Nanobody mutations against a Chitinophagaceae polyketide cyclase / dehydrase and lipid transport protein

Target sequence: MKTLLLVLNLSISINRSADDVYAYMANAENLPQWAAGLCTSIQRTNTANVWQINNGEARVRFVEKNKFRIVDHYVRAKPGEKEVYIPIRVIEHDDACEIVFTLFRLPGMTDEEFKKDMGNVQKDLDTIKAIMERKVN

Starting nanobody sequence: EVQLLESGGGLVQPGGSLRLSCAASGRTISSLLVAWFRQAPGKERELVSEILTSGTIKYADSVKGRFTISRDNSKNTLYLQMNSLKPEDTAVYYCNALEVWGNKIYEYWGQGTLVTVSS

The site combines target helix residues, including Asp20, Tyr24, Pro32 to Trp34 and part of the stretch from Lys123 to Met132, with loop residues such as Arg16, Ala36, Arg134 and Val136. Numbering is sequential along each chain and follows no antibody scheme. Every complex here is a computed model, and every binding outcome is a prediction rather than a measurement. Each trial mutates the nanobody template, meaning the best design so far.

Trial 1. Problem: Leu52 in CDR2 has no steady contact with the target. How does p.Leu52Thr fare? Solution: The variant is predicted to bind worse, and the template stays. No reliable pose emerges. Leucine may help support CDR2, but the contacts do not explain the result.

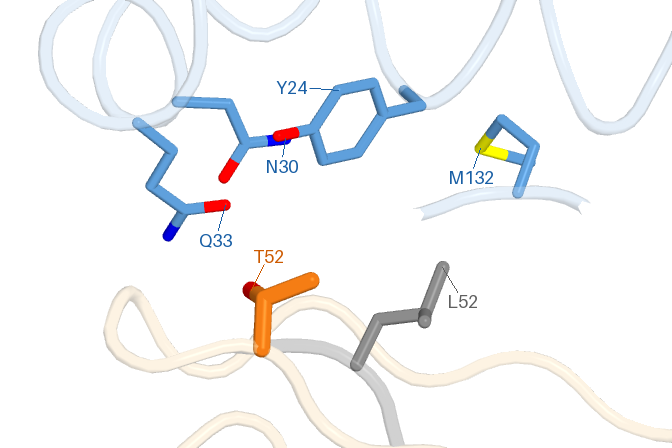
The p.Leu52Thr site near target Tyr24, Asn30, Gln33 and Met132, with the old side chain gray, the new one orange and target residues blue. The close-ups each come from a single predicted structure, whose polar contacts are dashed; only those that persist from model to model count as bonds in the text.

Trial 2. Problem: Thr28 in CDR1 has no regular partner on the target. What follows from p.Thr28Pro? Solution: Predicted binding is stronger, and this variant becomes the template. Pro28 makes no steady contact either, so any benefit is probably indirect, perhaps a stiffer loop.

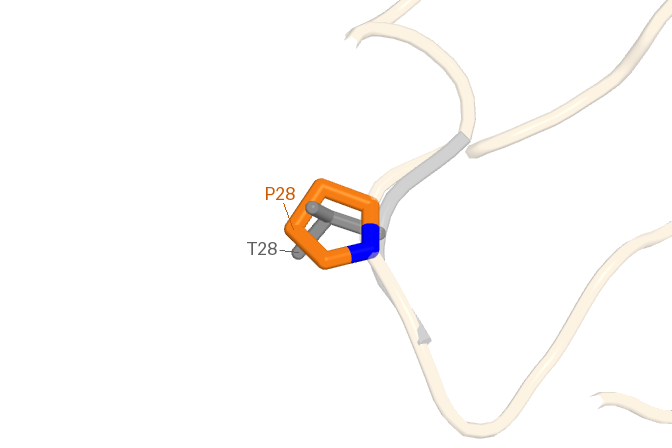
The p.Thr28Pro site, with no target residue close enough to draw.

Trial 3. Problem: Lys58 in CDR2 forms a salt bridge with target Asp20. What does p.Lys58Arg do? Solution: It is expected to reduce affinity greatly and is dropped. The complex cannot be modeled with confidence. The charge is preserved, so the bulkier tip of arginine may fit poorly in this template's arrangement.

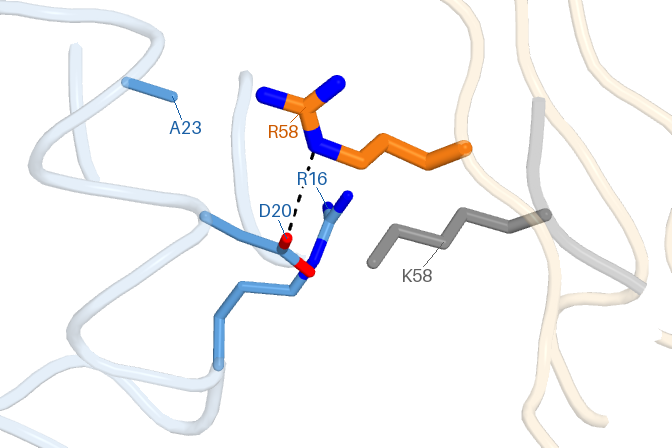
The p.Lys58Arg site with target Arg16, Asp20 and Ala23.

Trial 4. Problem: In CDR3, Gly102 and Asn103 make backbone hydrogen bonds with target Pro32 and Gln33, respectively. Asn103 also bonds to target Trp34, Asp124 and Thr127 and rests against Ala36 and Lys123, while binder Glu107 lies on target Val136. How do p.Gly102Val, p.Asn103Pro and p.Glu107Thr fare together? Solution: The variant scores far below the template and is discarded. Its pose is uncertain. Proline lacks both the backbone NH and the side-chain amide of asparagine, a plausible cost, though no mutation is isolated.

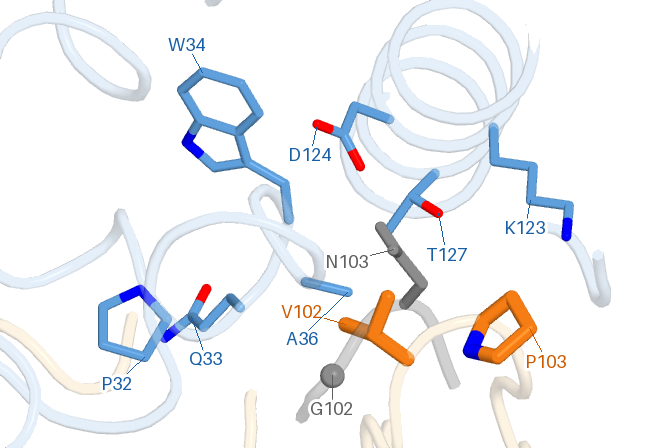
The p.Asn103Pro and p.Gly102Val sites with target Pro32, Gln33, Trp34, Asp124 and Thr127.

Trial 5. Problem: Ala35 in CDR1 grazes target Arg134, and Ile105 in CDR3 packs against target Ala130 and Val136. What results from p.Ala35Asp with p.Ile105Phe? Solution: Predicted binding is much weaker, so neither is kept. No dependable pose forms. Aspartate may bury a charge, or phenylalanine may fit the hydrophobic patch poorly.

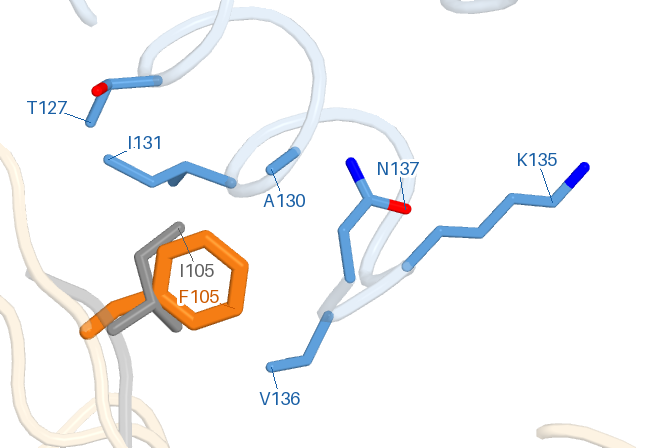
The p.Ile105Phe site, overlaid on the template's pose, with target Ala130, Ile131 and Val136.

Trial 6. Problem: Asn96 in CDR3 hydrogen-bonds to target Arg134, and Ile105 covers target Ala130 and Val136. What about p.Asn96Trp with p.Ile105Thr? Solution: The pair is predicted to bind far worse, leaving the template unchanged. The model settles on no clear pose. Tryptophan replaces a small hydrogen-bond acceptor with bulk, and threonine offers less hydrophobic surface. Either could be responsible.

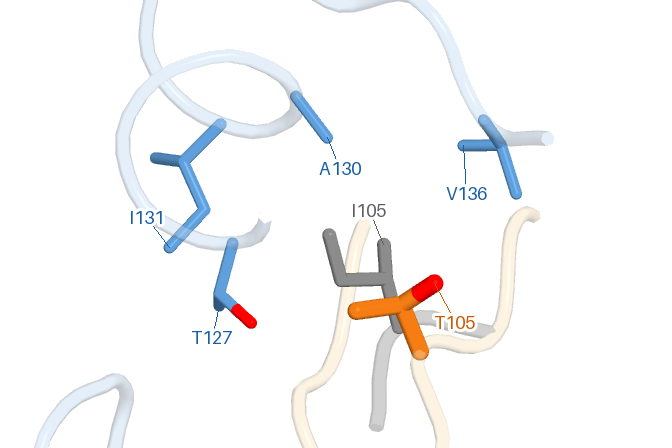
The p.Ile105Thr site, overlaid on the template's pose, with target Thr127, Ala130, Ile131 and Val136.

Trial 7. Problem: Val34 in CDR1 lightly touches target Arg134. Thr53 in CDR2, hydrogen-bonded to target Asn30 and Gln33 at the start, now only brushes them. How do p.Val34Pro and p.Thr53Lys perform? Solution: They score far below the template and are set aside. The pose is unreliable. Proline may distort the backbone, and lysine may be too long for its space.

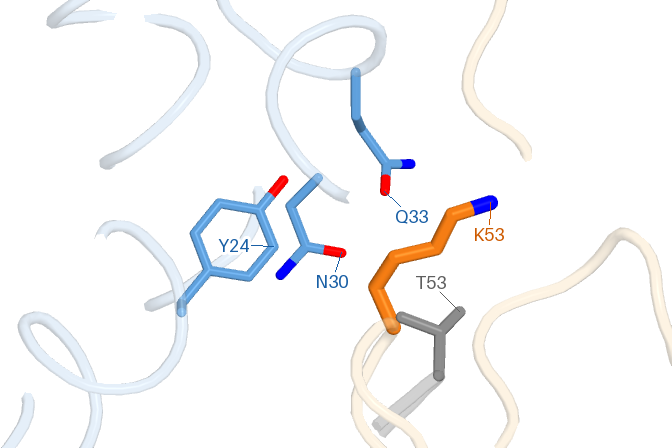
The p.Thr53Lys site with target Tyr24, Asn30 and Gln33.

Trial 8. Problem: Gly102 in CDR3 bonds backbone to backbone with target Pro32. What is the effect of p.Gly102Lys? Solution: It is expected to reduce affinity and is not retained. Lys102 keeps that bond and packs against target Thr40, while binder Asn103 adds packing on target Thr127. These contacts do not explain the decline, but the loop may prefer the backbone freedom of glycine.

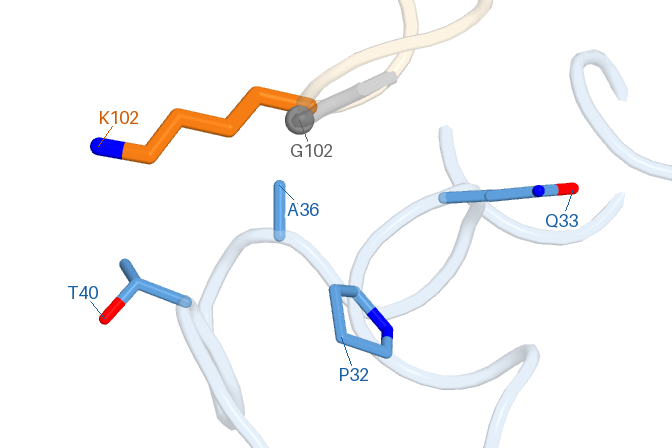
The p.Gly102Lys site with target Pro32, Gln33, Ala36 and Thr40.

Trial 9. Problem: Thr53 in CDR2 sits at the edge of contact with target Asn30 and Gln33. How does p.Thr53Leu compare? Solution: Predicted binding is far weaker, and threonine stays. No trustworthy pose is found. Since lysine also appears in a poorly scoring variant, the position may need something small and polar.

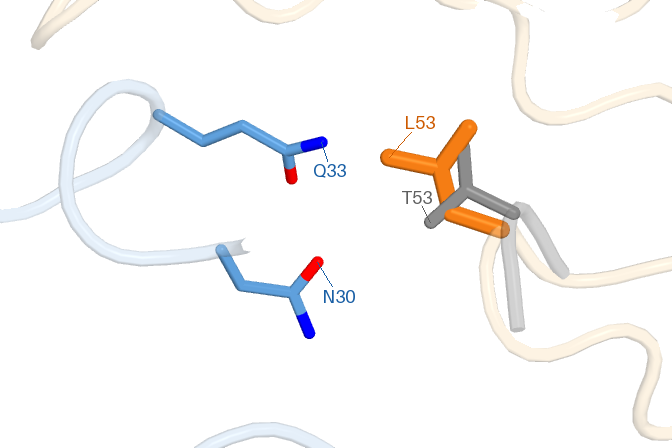
The p.Thr53Leu site, overlaid on the template's pose, with target Asn30 and Gln33.

Trial 10. Problem: Leu33 in CDR1 has a backbone hydrogen bond to target Arg134. In CDR3, Val100 packs against target Gln33 and Ile131, and Trp101 lies on target Pro32 and Thr40, bonding to the latter's backbone. What do p.Leu33Ser, p.Val100Ala and p.Trp101Pro do together? Solution: The variant is predicted to bind much worse and is dropped. Its placement is uncertain. All three side chains shrink and proline constrains the loop, so the cause cannot be singled out.

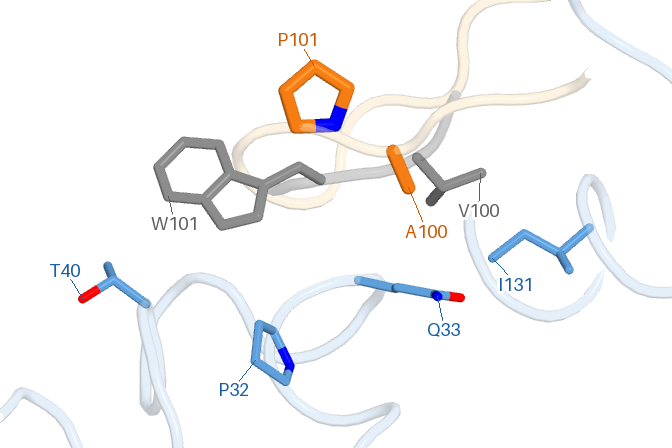
The p.Val100Ala and p.Trp101Pro sites, overlaid on the template's pose, with target Pro32, Gln33, Thr40 and Ile131.

Trial 11. Problem: Lys58 pairs with target Asp20, Trp101 contacts target Pro32 and Thr40, and Tyr106 in CDR3 has no steady partner. What follows from p.Lys58Arg, p.Trp101Gln and p.Tyr106Gln? Solution: The combination scores below the template, which remains. Again the pose is unresolved. Arg58 alone is unfavorable in this template, so little can be inferred about either glutamine.

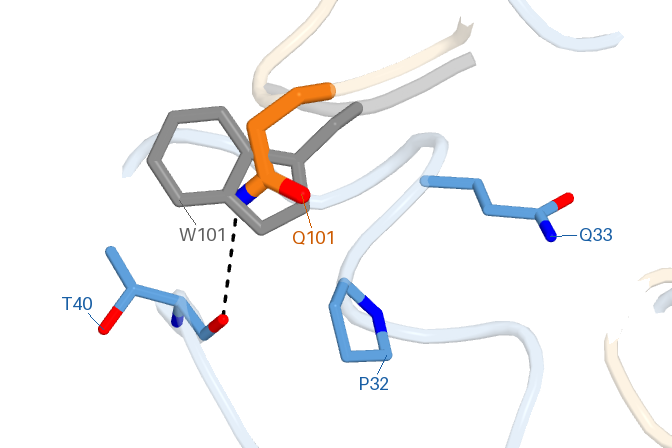
The p.Trp101Gln site with target Pro32, Gln33 and Thr40.

Trial 12. Problem: Thr53 skims target Asn30 and Gln33, and Leu98 in CDR3 lies against target Arg134. How do p.Thr53Trp and p.Leu98Gln fare? Solution: They are expected to reduce affinity sharply, and neither is carried forward. No convincing pose appears. Tryptophan fits the pattern of larger residues doing poorly at 53, though glutamine may also pack less well along the target arginine.

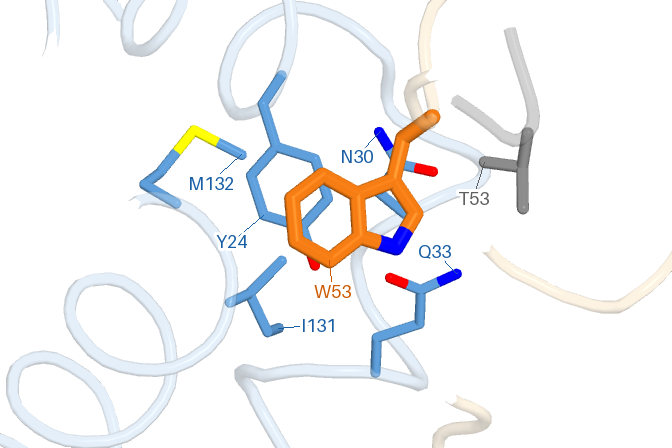
The p.Thr53Trp site, overlaid on the template's pose, with target Tyr24, Asn30, Gln33, Ile131 and Met132.

Trial 13. Problem: Ser31 in CDR1 and Thr56 in CDR2 lack steady contacts, while Trp101 engages target Pro32 and Thr40. What results from p.Ser31Lys, p.Thr56Ser and p.Trp101Arg? Solution: The variant is predicted to bind better and becomes the template. None of the new residues holds a steady contact, and binder Gly102 loses its bond to target Pro32. However, binder Asn103 gains packing on target Trp34 and Thr127 and a hydrogen bond to the Ala36 backbone. CDR3 may settle more snugly, but no single mutation can be credited.

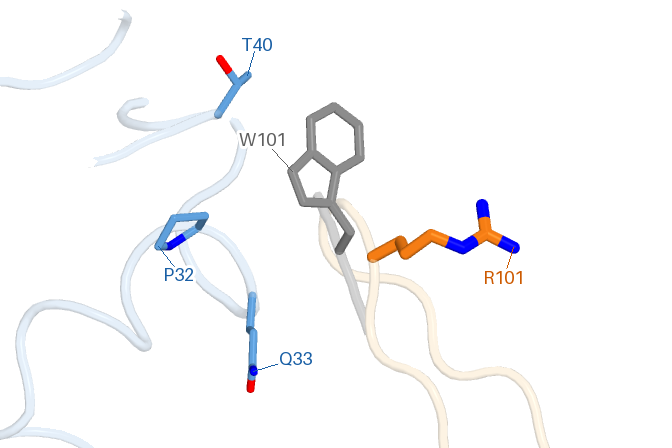
The p.Trp101Arg site with target Pro32, Gln33 and Thr40.

Trial 14. Problem: The Leu33 backbone bonds to target Arg134, and Lys58 forms its salt bridge with target Asp20. What happens with p.Leu33Phe and p.Lys58Arg together? Solution: Predicted binding is stronger, and both enter the template. Phe33 trades the backbone bond for packing on target Tyr24 and Ile131. Arg58 leaves the salt bridge and lies against target Arg16 despite their like charges, as flat guanidinium groups can. Binder Leu52 now packs on target Arg16, binder Ser56 bonds to target Asp20, and binder Gly102 regains its bond to target Pro32. Packing is lost from binder Thr53, Asn103 and Ile105 to target Tyr24, Ala36 and Val136, respectively. Given trial 3, Arg58 seems to depend on context, perhaps a shift around the aromatic ring, but Phe33 is never tested alone.

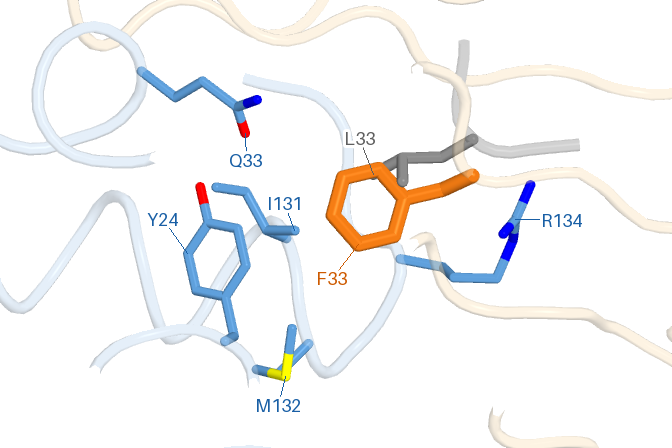
The p.Leu33Phe site with target Tyr24, Gln33, Ile131, Met132 and Arg134.

Trial 15. Problem: Glu99 in CDR3 makes no steady target contact. What does p.Glu99Asp do? Solution: It scores far below the template and is rejected. Asp99 has no steady partner either. Binder Asn103 loses its packing on target Trp34 and its bond to Ala36, packing against Ala36 instead, and binder Leu52 loses contact with target Asp20. The shorter side chain may alter how CDR3 holds its shape.

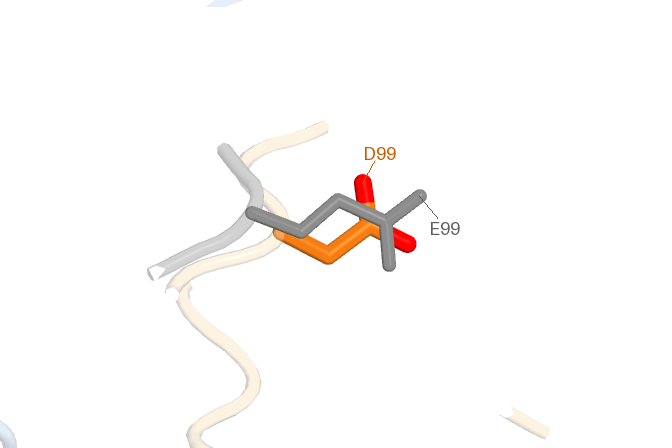
The p.Glu99Asp site, with no target residue near enough to draw.

Trial 16. Problem: Glu50 in CDR2 forms salt bridges with target Arg16 and Arg134. In CDR3, Lys104 grazes target Gln33 and Asn137, and Ile105 packs against target Ala130 and Ile131. How do p.Glu50Tyr, p.Lys104Arg and p.Ile105Ala perform? Solution: Predicted binding is far weaker, so the template stands. The pose is in doubt. Removing the negative charge between the target arginines and trimming a hydrophobic contact are both plausible causes.

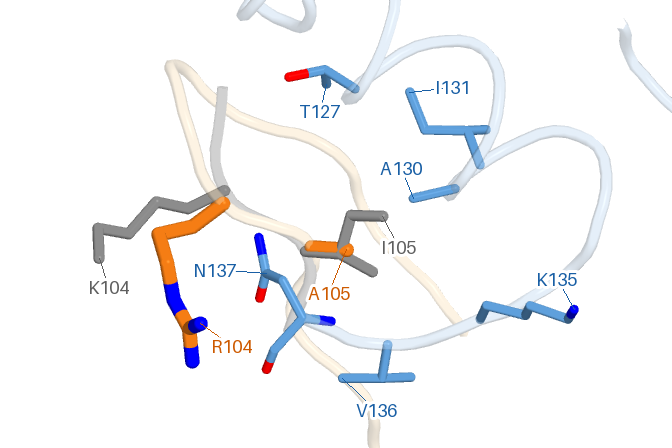
The p.Ile105Ala and p.Lys104Arg sites, overlaid on the template's pose, with target Ala130, Ile131, Val136 and Asn137.

The best design comes from trial 14 and carries p.Thr28Pro, p.Ser31Lys, p.Leu33Phe, p.Thr56Ser, p.Lys58Arg and p.Trp101Arg. It is predicted to bind far better than the starting nanobody, with a confidently modeled interface.

Final sequence: EVQLLESGGGLVQPGGSLRLSCAASGRPISKLFVAWFRQAPGKERELVSEILTSGSIRYADSVKGRFTISRDNSKNTLYLQMNSLKPEDTAVYYCNALEVRGNKIYEYWGQGTLVTVSS

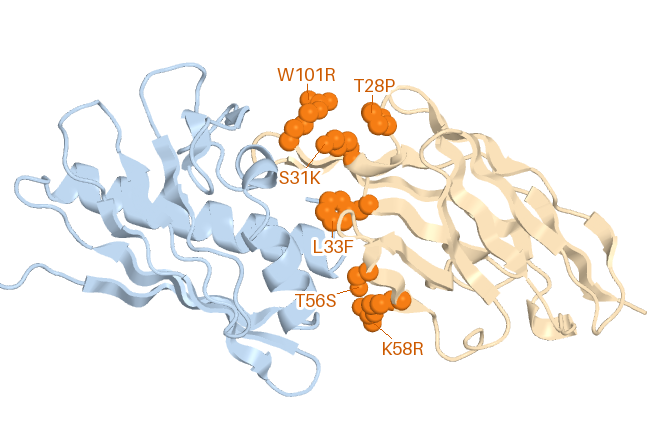
The final complex, with the target pale blue, the binder pale orange and side chains that differ from the start as orange spheres.

Against this target, the predictions favor an acidic binder residue at 50 facing target Arg16 and Arg134, with binder Asn96 and Leu98 also holding Arg134. Binder Gly102 and Asn103 pair with the backbone of target Pro32 and Gln33, and the asparagine also reaches target Trp34, Ala36, Asp124 and Thr127. Hydrophobic binder residues Phe33, Val100 and Ile105 gather around target Ile131, extending to Tyr24 and Ala130. Binder Leu52 and Ser56 meet target Asp20, and Glu107 rests on target Val136. Several of these preferences rest on modeled contacts and combined mutations rather than isolated tests.

The predictions disfavor larger residues at binder position 53, threonine at 52, lysine at 102, aspartate at 99, and Arg58 without the changes that accompany it in the best design. Every variant replacing Ile105 also scores poorly, always alongside other mutations. Positions without steady target contact still matter, with proline favored at 28 and glutamate at 99.